# Nanobody design against Schizaphis graminum translation initiation factor 2D

The target is eukaryotic translation initiation factor 2D from Schizaphis graminum, possibly a single domain of it.

Target sequence: MHRTEISVLNTDTKKNLKKKINNIEMTVNNRSGNKKVTLVNNLELYGVDVLKFSKECQHGVAASTTINDIPNAQNRQVQIQGSQVPFVYKLLTDQYKIPAKFIRGHETYIKKQKK

Starting nanobody (both chains are numbered sequentially, with no antibody scheme): QVQLQESGGGLVMTGGSLRLSCAVSGRTDSLYTVAWFRQAPGKEREFVSGMILIDDITYSADSVKDRFTISRDKTKNTVYLQMNSLKPEDTAVYYCAASTLILPPARATVSLFNYWGQGTQVTVSS

Here is the predicted structure of the unmutated complex.
């Protein structure tokens, strides 16, 4: 199992685990103009079944999902149509009980939603 | 494969201290979480303390968090459980367990640990 947290070029031997923990990472990408997708990485490292997770997302947000193989990565990525960070974050923290400190990509989105 | 071997168990008086060791051998570079569990007679195996190896993040069950500390020696591939202020209720077989997954507190369940030691008996007498 590989870790993918930090640049290899700047690390020592034993601490060459990329300096950063392999957090679950949520990103929203634009594809060709205004079309958006949400990408979720490193789920399998936390024992999340990506097939089940993908179906839960598909059902919960009524959107297409895809499971992608990532080159040079040991675990798969779940892709969800649209900008779905709030749903994914809540699913991870509430159902999968993964503490927020192991999840990236939520902080920027949530701050924009703050009153 | 990964092998775990516990040692350091024994008989100790109430209020005493004991340090358990877990020697980890084999392909240890795949491990992300190590934890101690315990099982008293007639009871289910329960979580005691755990460590996520990437950042050495540690956590313990509420019943022991002021008395037990998990730690490790990276150079010896050894994980320790320091047990202080021992009580008769701490009497159990203590198991070292390891997982290839990153298991935060609420996910540190028996079924998610891939490797187990044989256990070491701790007996706390009055």
């Amino acid at each position: 199992m590989h870790r993918t947290e930090i640049s290899v070029l700047n690390t020592d031997t034993k601490k060459n685990l990329k300096k950063k923990i392999n957090n679950i990472e949520m990103t929203v990408n634009n594809r060709s103009g205004n079309k958006k997708v949400t990408l979720v990485n490193n789920l399998e490292l936390y024992g999340v079944d990506v097939l089940k997770f993908s179906k839960e997302c598909q059902h919960g947000v009524a959107a297409s999902t895809t499971i992608n193989d990532i080159p040079n990565a040991q675990n798969r990525q779940v892709q969800i149509q649209g900008s779905q960070v709030p749903f994914v974050y809540k699913l991870l923290t509430d159902q999968y009980k993964i503490p927020a400190k192991f999840i990236r990509g939520h902080e920027t989105y949530i701050k924009k939603q703050k009153k | 494969q990964v092998q775990l071997q516990e040692s350091g168990g024994g008989l100790v008086m109430t209020g005493g201290s004991l340090r358990l060791s877990c020697a980890v051998s084999g392909r240890t570079d795949s491990l992300y979480t190590v934890a101690w569990f315990r099982q008293a007679p007639g009871k289910e195996r329960e979580f005691v303390s755990g460590m996520i190896l990437i950042d050495d993040i540690t956590y313990s069950a509420d019943s022991v968090k002021d008395r037990f500390t998990i730690s490790r020696d990276k150079t010896k591939n050894t994980v320790y459980l320091q047990m202080n202020s021992l009580k008769p209720e701490d009497t159990a077989v203590y198991y070292c367990a390891a997982s290839t997954l990153i298991l935060p507190p609420a996910r540190a369940t028996v079924s998610l640990f891939n490797y187990w030691g044989q256990g070491t008996q701790v007996t706390v007498s009055s």

All structures and outcomes here are computed predictions, and none has been measured in the lab.

## 1. Y32N+I52L+I54F+P104R

In the starting binder, Y32 (CDR1) rests on target L45, I52 and I54 (CDR2) on target F102 and I21 respectively, and P104 (CDR3) on target P99 and F102. Predicted affinity is far lower with these substitutions, so the starting design remains the incumbent. No reliable pose emerges. Putting a charged arginine against a nonpolar patch may be costly, but no one substitution can be singled out.

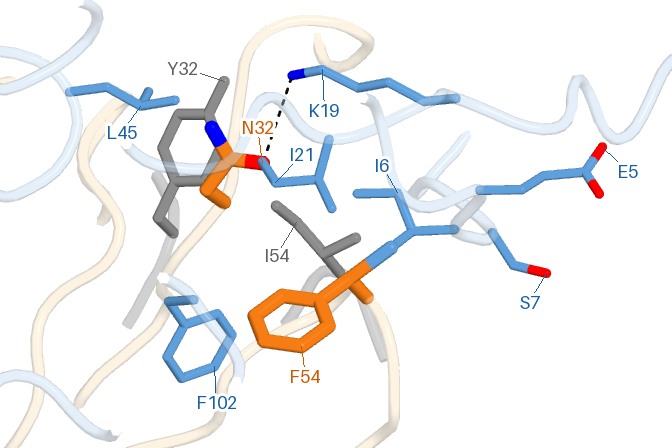
Binder I54F and Y32N near target K19, I21, L45 and F102, with old side chains in gray, new ones in orange and target residues in blue. The close-ups each come from a single predicted structure, whose polar contacts are dashed; the text follows the consensus of the predictions, so the two can differ.

## 2. R107M

Binder R107, in CDR3, hydrogen-bonds to the backbone of target Y46 and lies against Y96 and I98. The substitution is expected to reduce affinity and is dropped. Methionine touches target G47 and Y96 in a shifted pose, where binder D55 gains a salt bridge to target K101. Its side chain cannot donate a hydrogen bond, and the lost link to Y46 probably outweighs that gain.

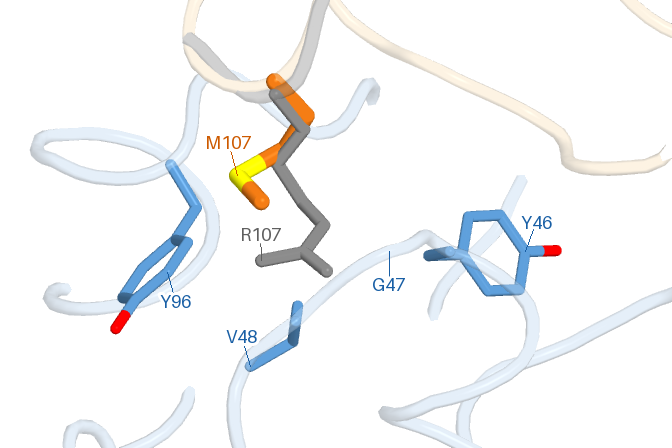
R107M beside target Y46, G47, V48 and Y96, with the old binder laid onto the new pose.

## 3. I57Y+A106N

Binder I57 (CDR2) contacts target F102, and A106 (CDR3) contacts target K97. Predicted affinity is essentially unchanged, and the incumbent stays. The tyrosine only grazes target P99 and K101, the asparagine keeps the K97 contact, and binder D55 pairs with target K101 as the pose moves. Small gains and losses may cancel.

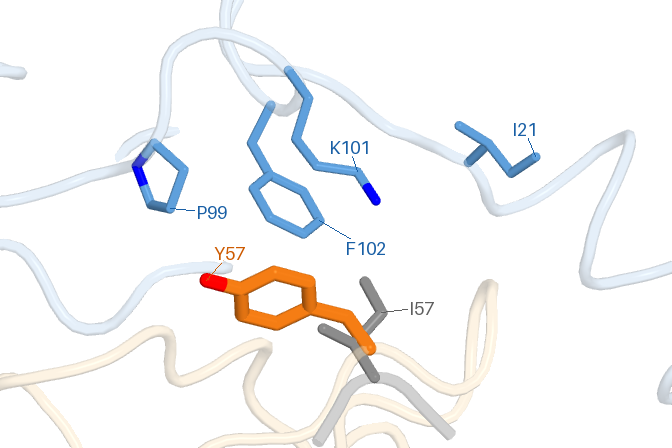
I57Y with target I21, P99, K101 and F102.

## 4. P105Y+A106P

In CDR3, P105 has no stable contact, while A106 sits against target K97. The modelled interface improves, making this design the incumbent. Binder Y105 just brushes target P99, and P106 retains K97. The pose shifts: binder I57 leaves target F102, and R107 gains a backbone-to-backbone hydrogen bond with target K97. Proline restricts the backbone, so moving it one place along may set the loop up for that bond, though neither substitution is tested alone.

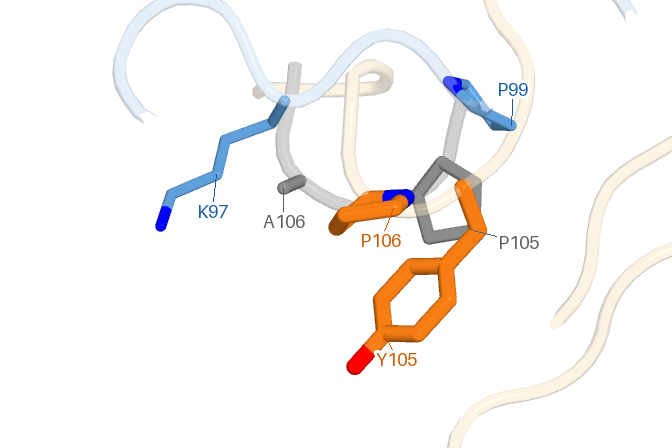
A106P and P105Y next to target K97 and P99.

## 5. R107L+L112Q

Binder R107 now hydrogen-bonds to the backbones of target Y46, G47, Y96 and K97 and leans on Y96 and I98. L112, also in CDR3, skims target G47. This pair is predicted to diminish binding sharply and is discarded. Leucine hardly reaches target Y46 and Y96, while Q112 bonds to the G47 backbone. Losing the arginine's network is the likely cost, in line with design 2.

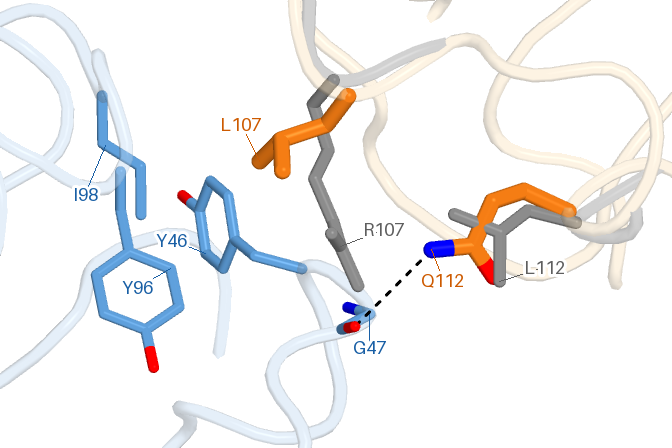
R107L and L112Q near target Y46, G47, Y96 and I98, with the old binder overlaid on the new pose.

## 6. Y105I

Binder Y105 makes only glancing contact with target P99. With isoleucine there, the modelled interface deteriorates severely, so tyrosine stays. I105 finds no lasting partner, the pose moves, and binder R107 loses its backbone bond to target K97 and its contact with I98. The tyrosine's own contact is too slight to explain this; a β-branched residue just before proline may distort the loop.

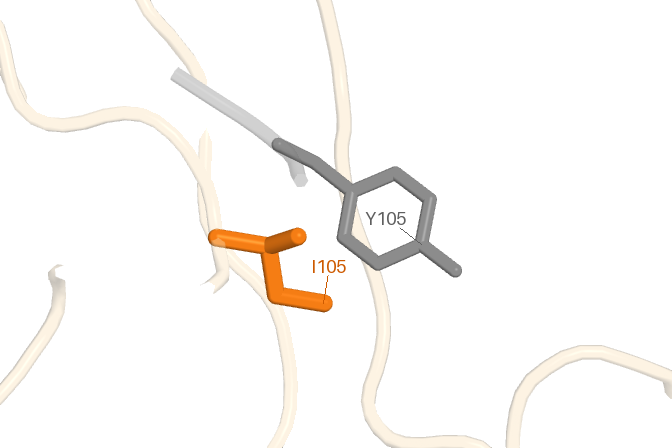
Y105I, with no target residue near enough to be drawn.

## 7. Y59T

Binder Y59, in CDR2, lies against target F102. The substitution is expected to enhance affinity and joins the incumbent. Threonine makes no steady contact itself, but in the adjusted pose binder I57 regains target F102 and P106 reaches target P99. Removing the bulky ring seems to let other residues settle onto this nonpolar patch.

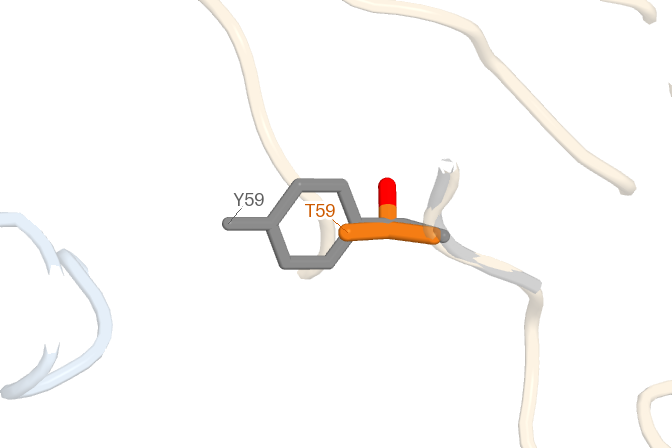
Y59T with the old binder laid onto the new pose and no target residue close enough to show.

## 8. L101K+P104F

In CDR3, L101 touches target L45 and G47, and P104 touches target Y46, P99 and F102. Predicted affinity is lower, and neither substitution is kept. The new lysine holds L45 and bonds to the backbone of target E44, while the phenylalanine adds target I98. However, binder P106 leaves target P99, and R107 loses its bonds to target Y46 and Y96, which suggests that the new contacts displace the rest of the loop.

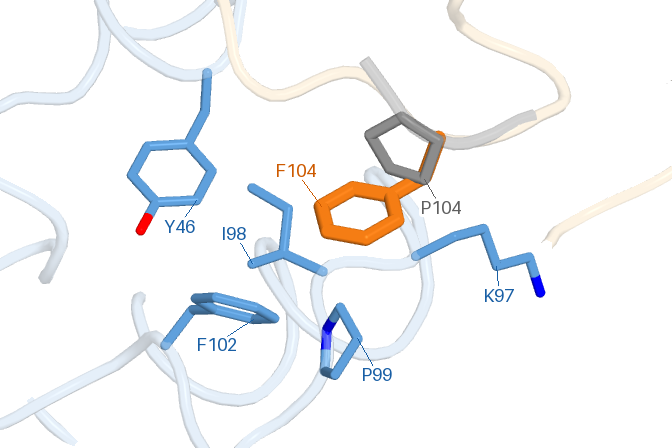
P104F among target Y46, I98, P99 and F102, with the old binder superposed on the new pose.

## 9. I54Q+P104F+P106T+R107S

Binder I54 rests on target K20 and I21, P104 on target Y46, P99 and F102, and P106 on target K97 and P99; R107 bonds to the backbone around target G47 and Y96. The set is predicted to diminish binding, leaving design 7 as the incumbent. Binder Q54 bonds to the target K19 backbone and F104 adds target I98, but T106 and S107 have no stable contacts. Releasing the target's Y96–K97 stretch probably costs more than is gained.

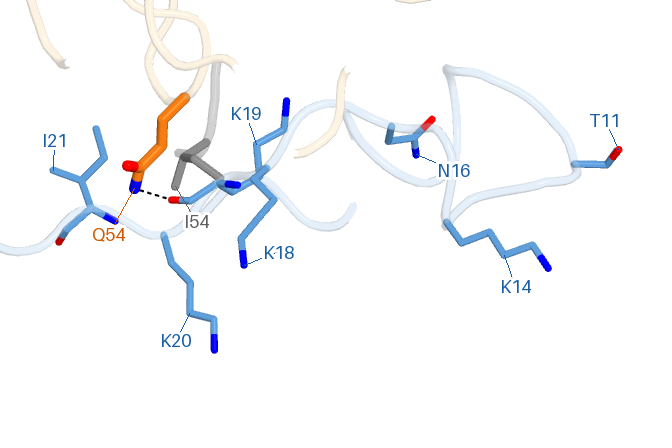
I54Q near target K19, K20 and I21.

## 10. L101K+R107Q

Binder L101 covers target L45 and G47, and R107 supplies the bonds to target Y46, G47, Y96 and K97. The modelled interface deteriorates greatly, and the incumbent stands. Lysine again bonds to the target E44 backbone, but glutamine makes no steady contact and binder P106 slips off target P99. In this loop, the shorter side chain apparently cannot take over the arginine's role.

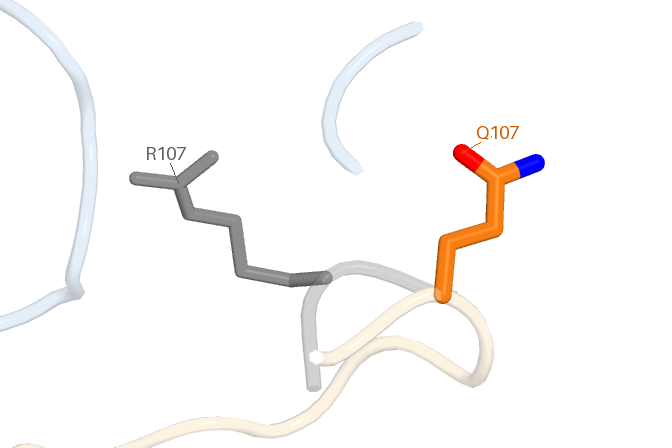
R107Q with the old binder overlaid on the new pose and no target residue within drawing range.

## 11. P104F

This design isolates the substitution at binder P104, which contacts target Y46, P99 and F102. Predicted affinity is much lower, so proline is retained. Phenylalanine touches the same residues, yet binder P106 loses target P99, and R107 loses I98 and the backbone bond to K97. With its neighbors unchanged, the larger ring seems to push the following residues out of place.

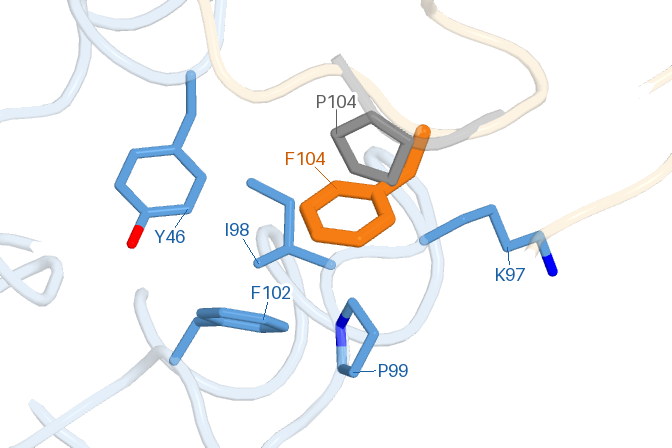
P104F against target Y46, K97, I98, P99 and F102, with the old binder laid onto the new pose.

## 12. R107Q

Here only binder R107 changes, the residue that bridges target Y46–G47 and Y96–I98. The substitution is expected to reduce affinity drastically and is not adopted. Glutamine merely brushes target Y96. Binder P104 trades target Y46 and F102 for I98, and L101 leaves target G47. The arginine evidently helps seat this whole version of CDR3, and a new salt bridge from binder D55 to target K101 does not compensate.

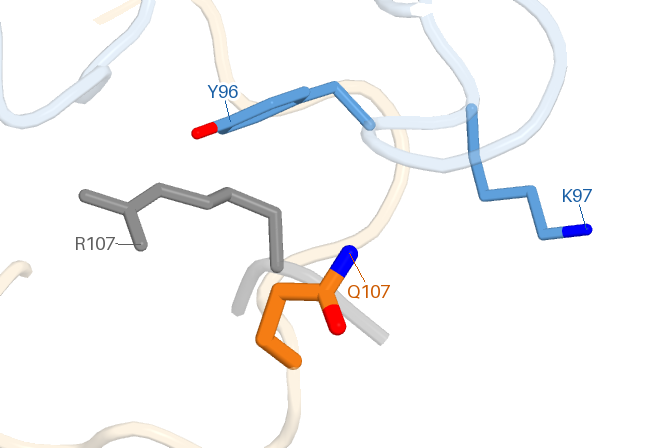
R107Q beside target Y96 and K97, with the old binder superposed on the new pose.

## 13. Y32L

Binder Y32 has no stable target contact in the incumbent. Replacing it leaves predicted affinity about the same, and tyrosine stays. The pose shifts, but leucine finds no partner either, so the position probably contributes little in this arrangement.

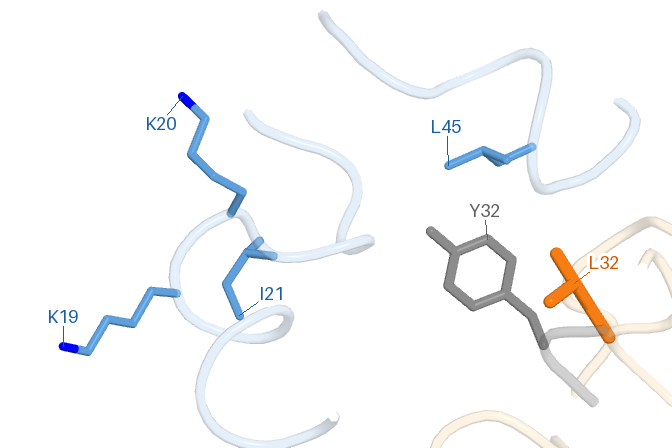
Y32L with target K19, K20, I21 and L45.

## 14. I54V+I102A+P104F+R107Q

Binder I54 sits on target K20 and I21. I102, in CDR3, pairs its backbone with target L45 and touches L45 and Y46. P104 meets target Y46, P99 and F102, and R107 spans target Y46–G47 and Y96–I98. The combination is predicted to boost binding and becomes the incumbent.

Binder V54 now contacts target K19, I21 and F102, while A102 keeps the L45 backbone bond and the Y46 contact. F104 adds target I98, and Q107 lies against target G47, V48 and Y96, bonding to the Y96 backbone. Binder L31, Y32 and L53 also engage the target's K19–I21 loop.

P104F and R107Q each lower predicted affinity steeply on their own, so context matters. The smaller residues at binder 54 and 102 may allow a pose that accommodates both, but no variant isolates their roles.

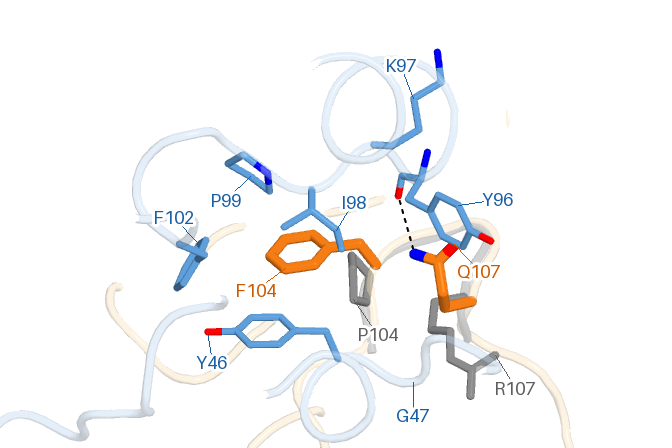
R107Q and P104F among target Y46, G47, Y96, I98, P99 and F102, with the old binder laid onto the new pose.

## 15. V54Y+L101Y+A102F+Y105K

Binder V54 touches target K19, I21 and F102, L101 touches target L45, and A102 meets target L45 and Y46; Y105 has no steady partner. Predicted affinity is far lower, and design 14 remains the incumbent. The new CDR3 residues all add contacts: the tyrosine with target E44, the phenylalanine with target I21 and F102, and the lysine with target Q95–K97. Yet binder Y54 loses its hold, and L31 and Y32 lose their bonds to target K19 and K20. The added bulk plausibly pries CDR1 and CDR2 away.

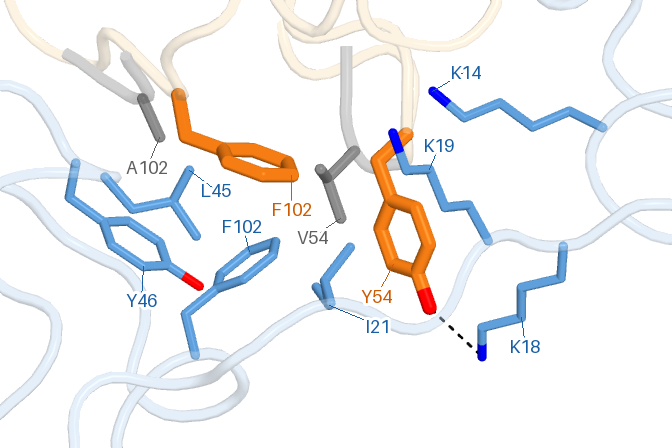
Binder A102F and V54Y near target K19, I21, L45, Y46 and F102.

## 16. Y32L+L53Y+Q107L+L112M

Binder Y32 now lies on target K19 and I21 and bonds to the K20 backbone, while L53 (CDR2) touches target K19. Q107 contacts target G47, V48 and Y96, and L112 contacts G47. The modelled interface deteriorates, so none of these is carried forward. Binder L32 keeps only target I21, Y53 turns to target S7 and L9, L107 lacks the bond to target Y96, and M112 scarcely reaches G47. Lost hydrogen bonds are a likely cause; unlike in design 13, Y32L now has contacts to lose.

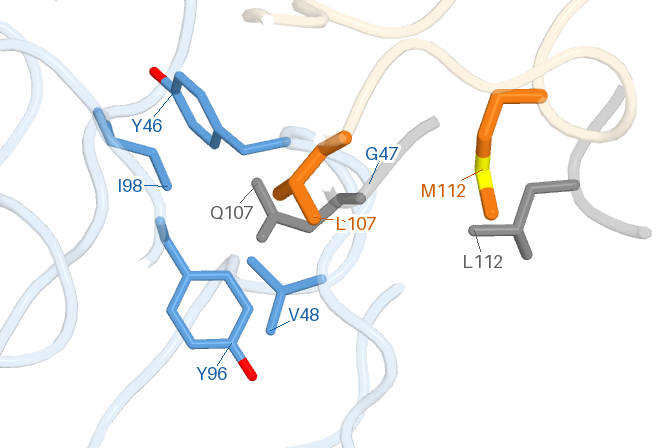
Q107L and L112M near target Y46, G47, V48, Y96 and I98.

## 17. F104G+P106A+Q107R+N114D

Binder F104 nestles among target Y46, I98, P99 and F102, P106 rests on target Y96 and K97, and Q107 meets target G47, V48 and Y96. N114, in CDR3, has no stable contact. These substitutions are expected to reduce affinity severely and are dropped. No dependable pose is found. Removing the aromatic ring and the proline probably strips packing and loosens the loop, although the individual effects cannot be separated.

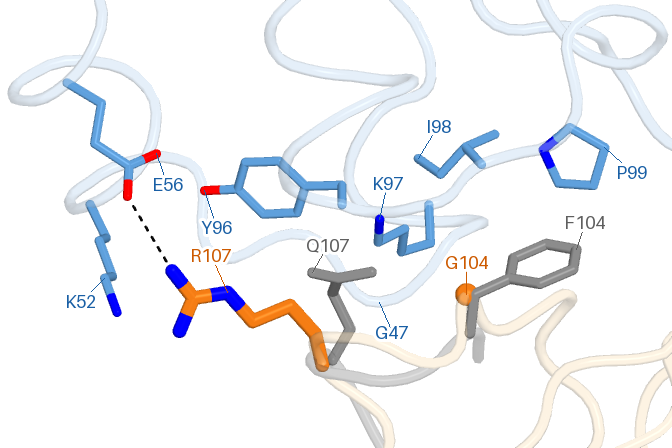
Q107R and F104G with target G47, Y96, K97, I98 and P99.

## What the predictions favor

Design 14 is the best overall, with a confidently modelled interface and far higher predicted affinity than the start. It carries I54V+Y59T+I102A+P104F+P105Y+A106P+R107Q.

Final sequence: QVQLQESGGGLVMTGGSLRLSCAVSGRTDSLYTVAWFRQAPGKEREFVSGMILVDDITTSADSVKDRFTISRDKTKNTVYLQMNSLKPEDTAVYYCAASTLALFYPQATVSLFNYWGQGTQVTVSS

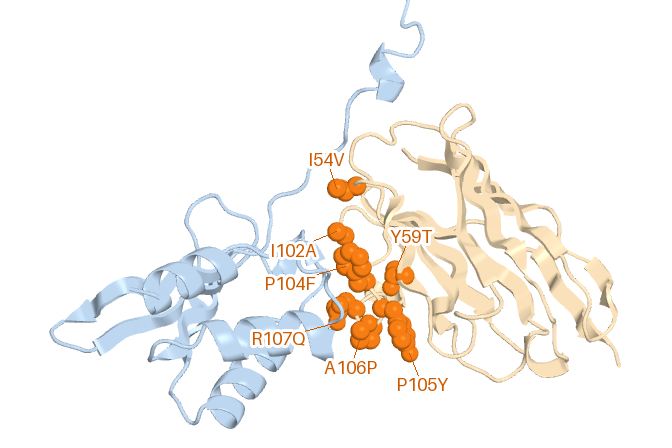
The final complex, with the target in pale blue, the binder in pale orange and side chains that differ from the start as orange spheres.

The predictions favor nonpolar packing on target Y46, I98, P99 and F102, flanked by hydrogen bonds to the target backbone. In CDR3, binder L101 covers target L45, a small residue at 102 keeps the backbone pairing with L45, and F104 fills the nonpolar patch. Y105 and P106 appear to shape the loop. Binder position 107 needs a hydrogen-bond donor suited to the pose: arginine in the earlier designs, glutamine only alongside the other substitutions of design 14.

In CDR1 and CDR2, binder D29, L31, Y32 and L53 hold the target's K19–I21 loop. Compact hydrophobic residues at binder 54 and 57 meet target F102, helped by a small residue at 59, and binder D55 pairs with target K101.

The predictions argue against nonpolar residues at binder 107, isoleucine at 105, lone P104F or R107Q substitutions, and adding bulk at 54, 101 and 102 together. Extra contacts at one position bring no predicted benefit when they cost backbone hydrogen bonds elsewhere.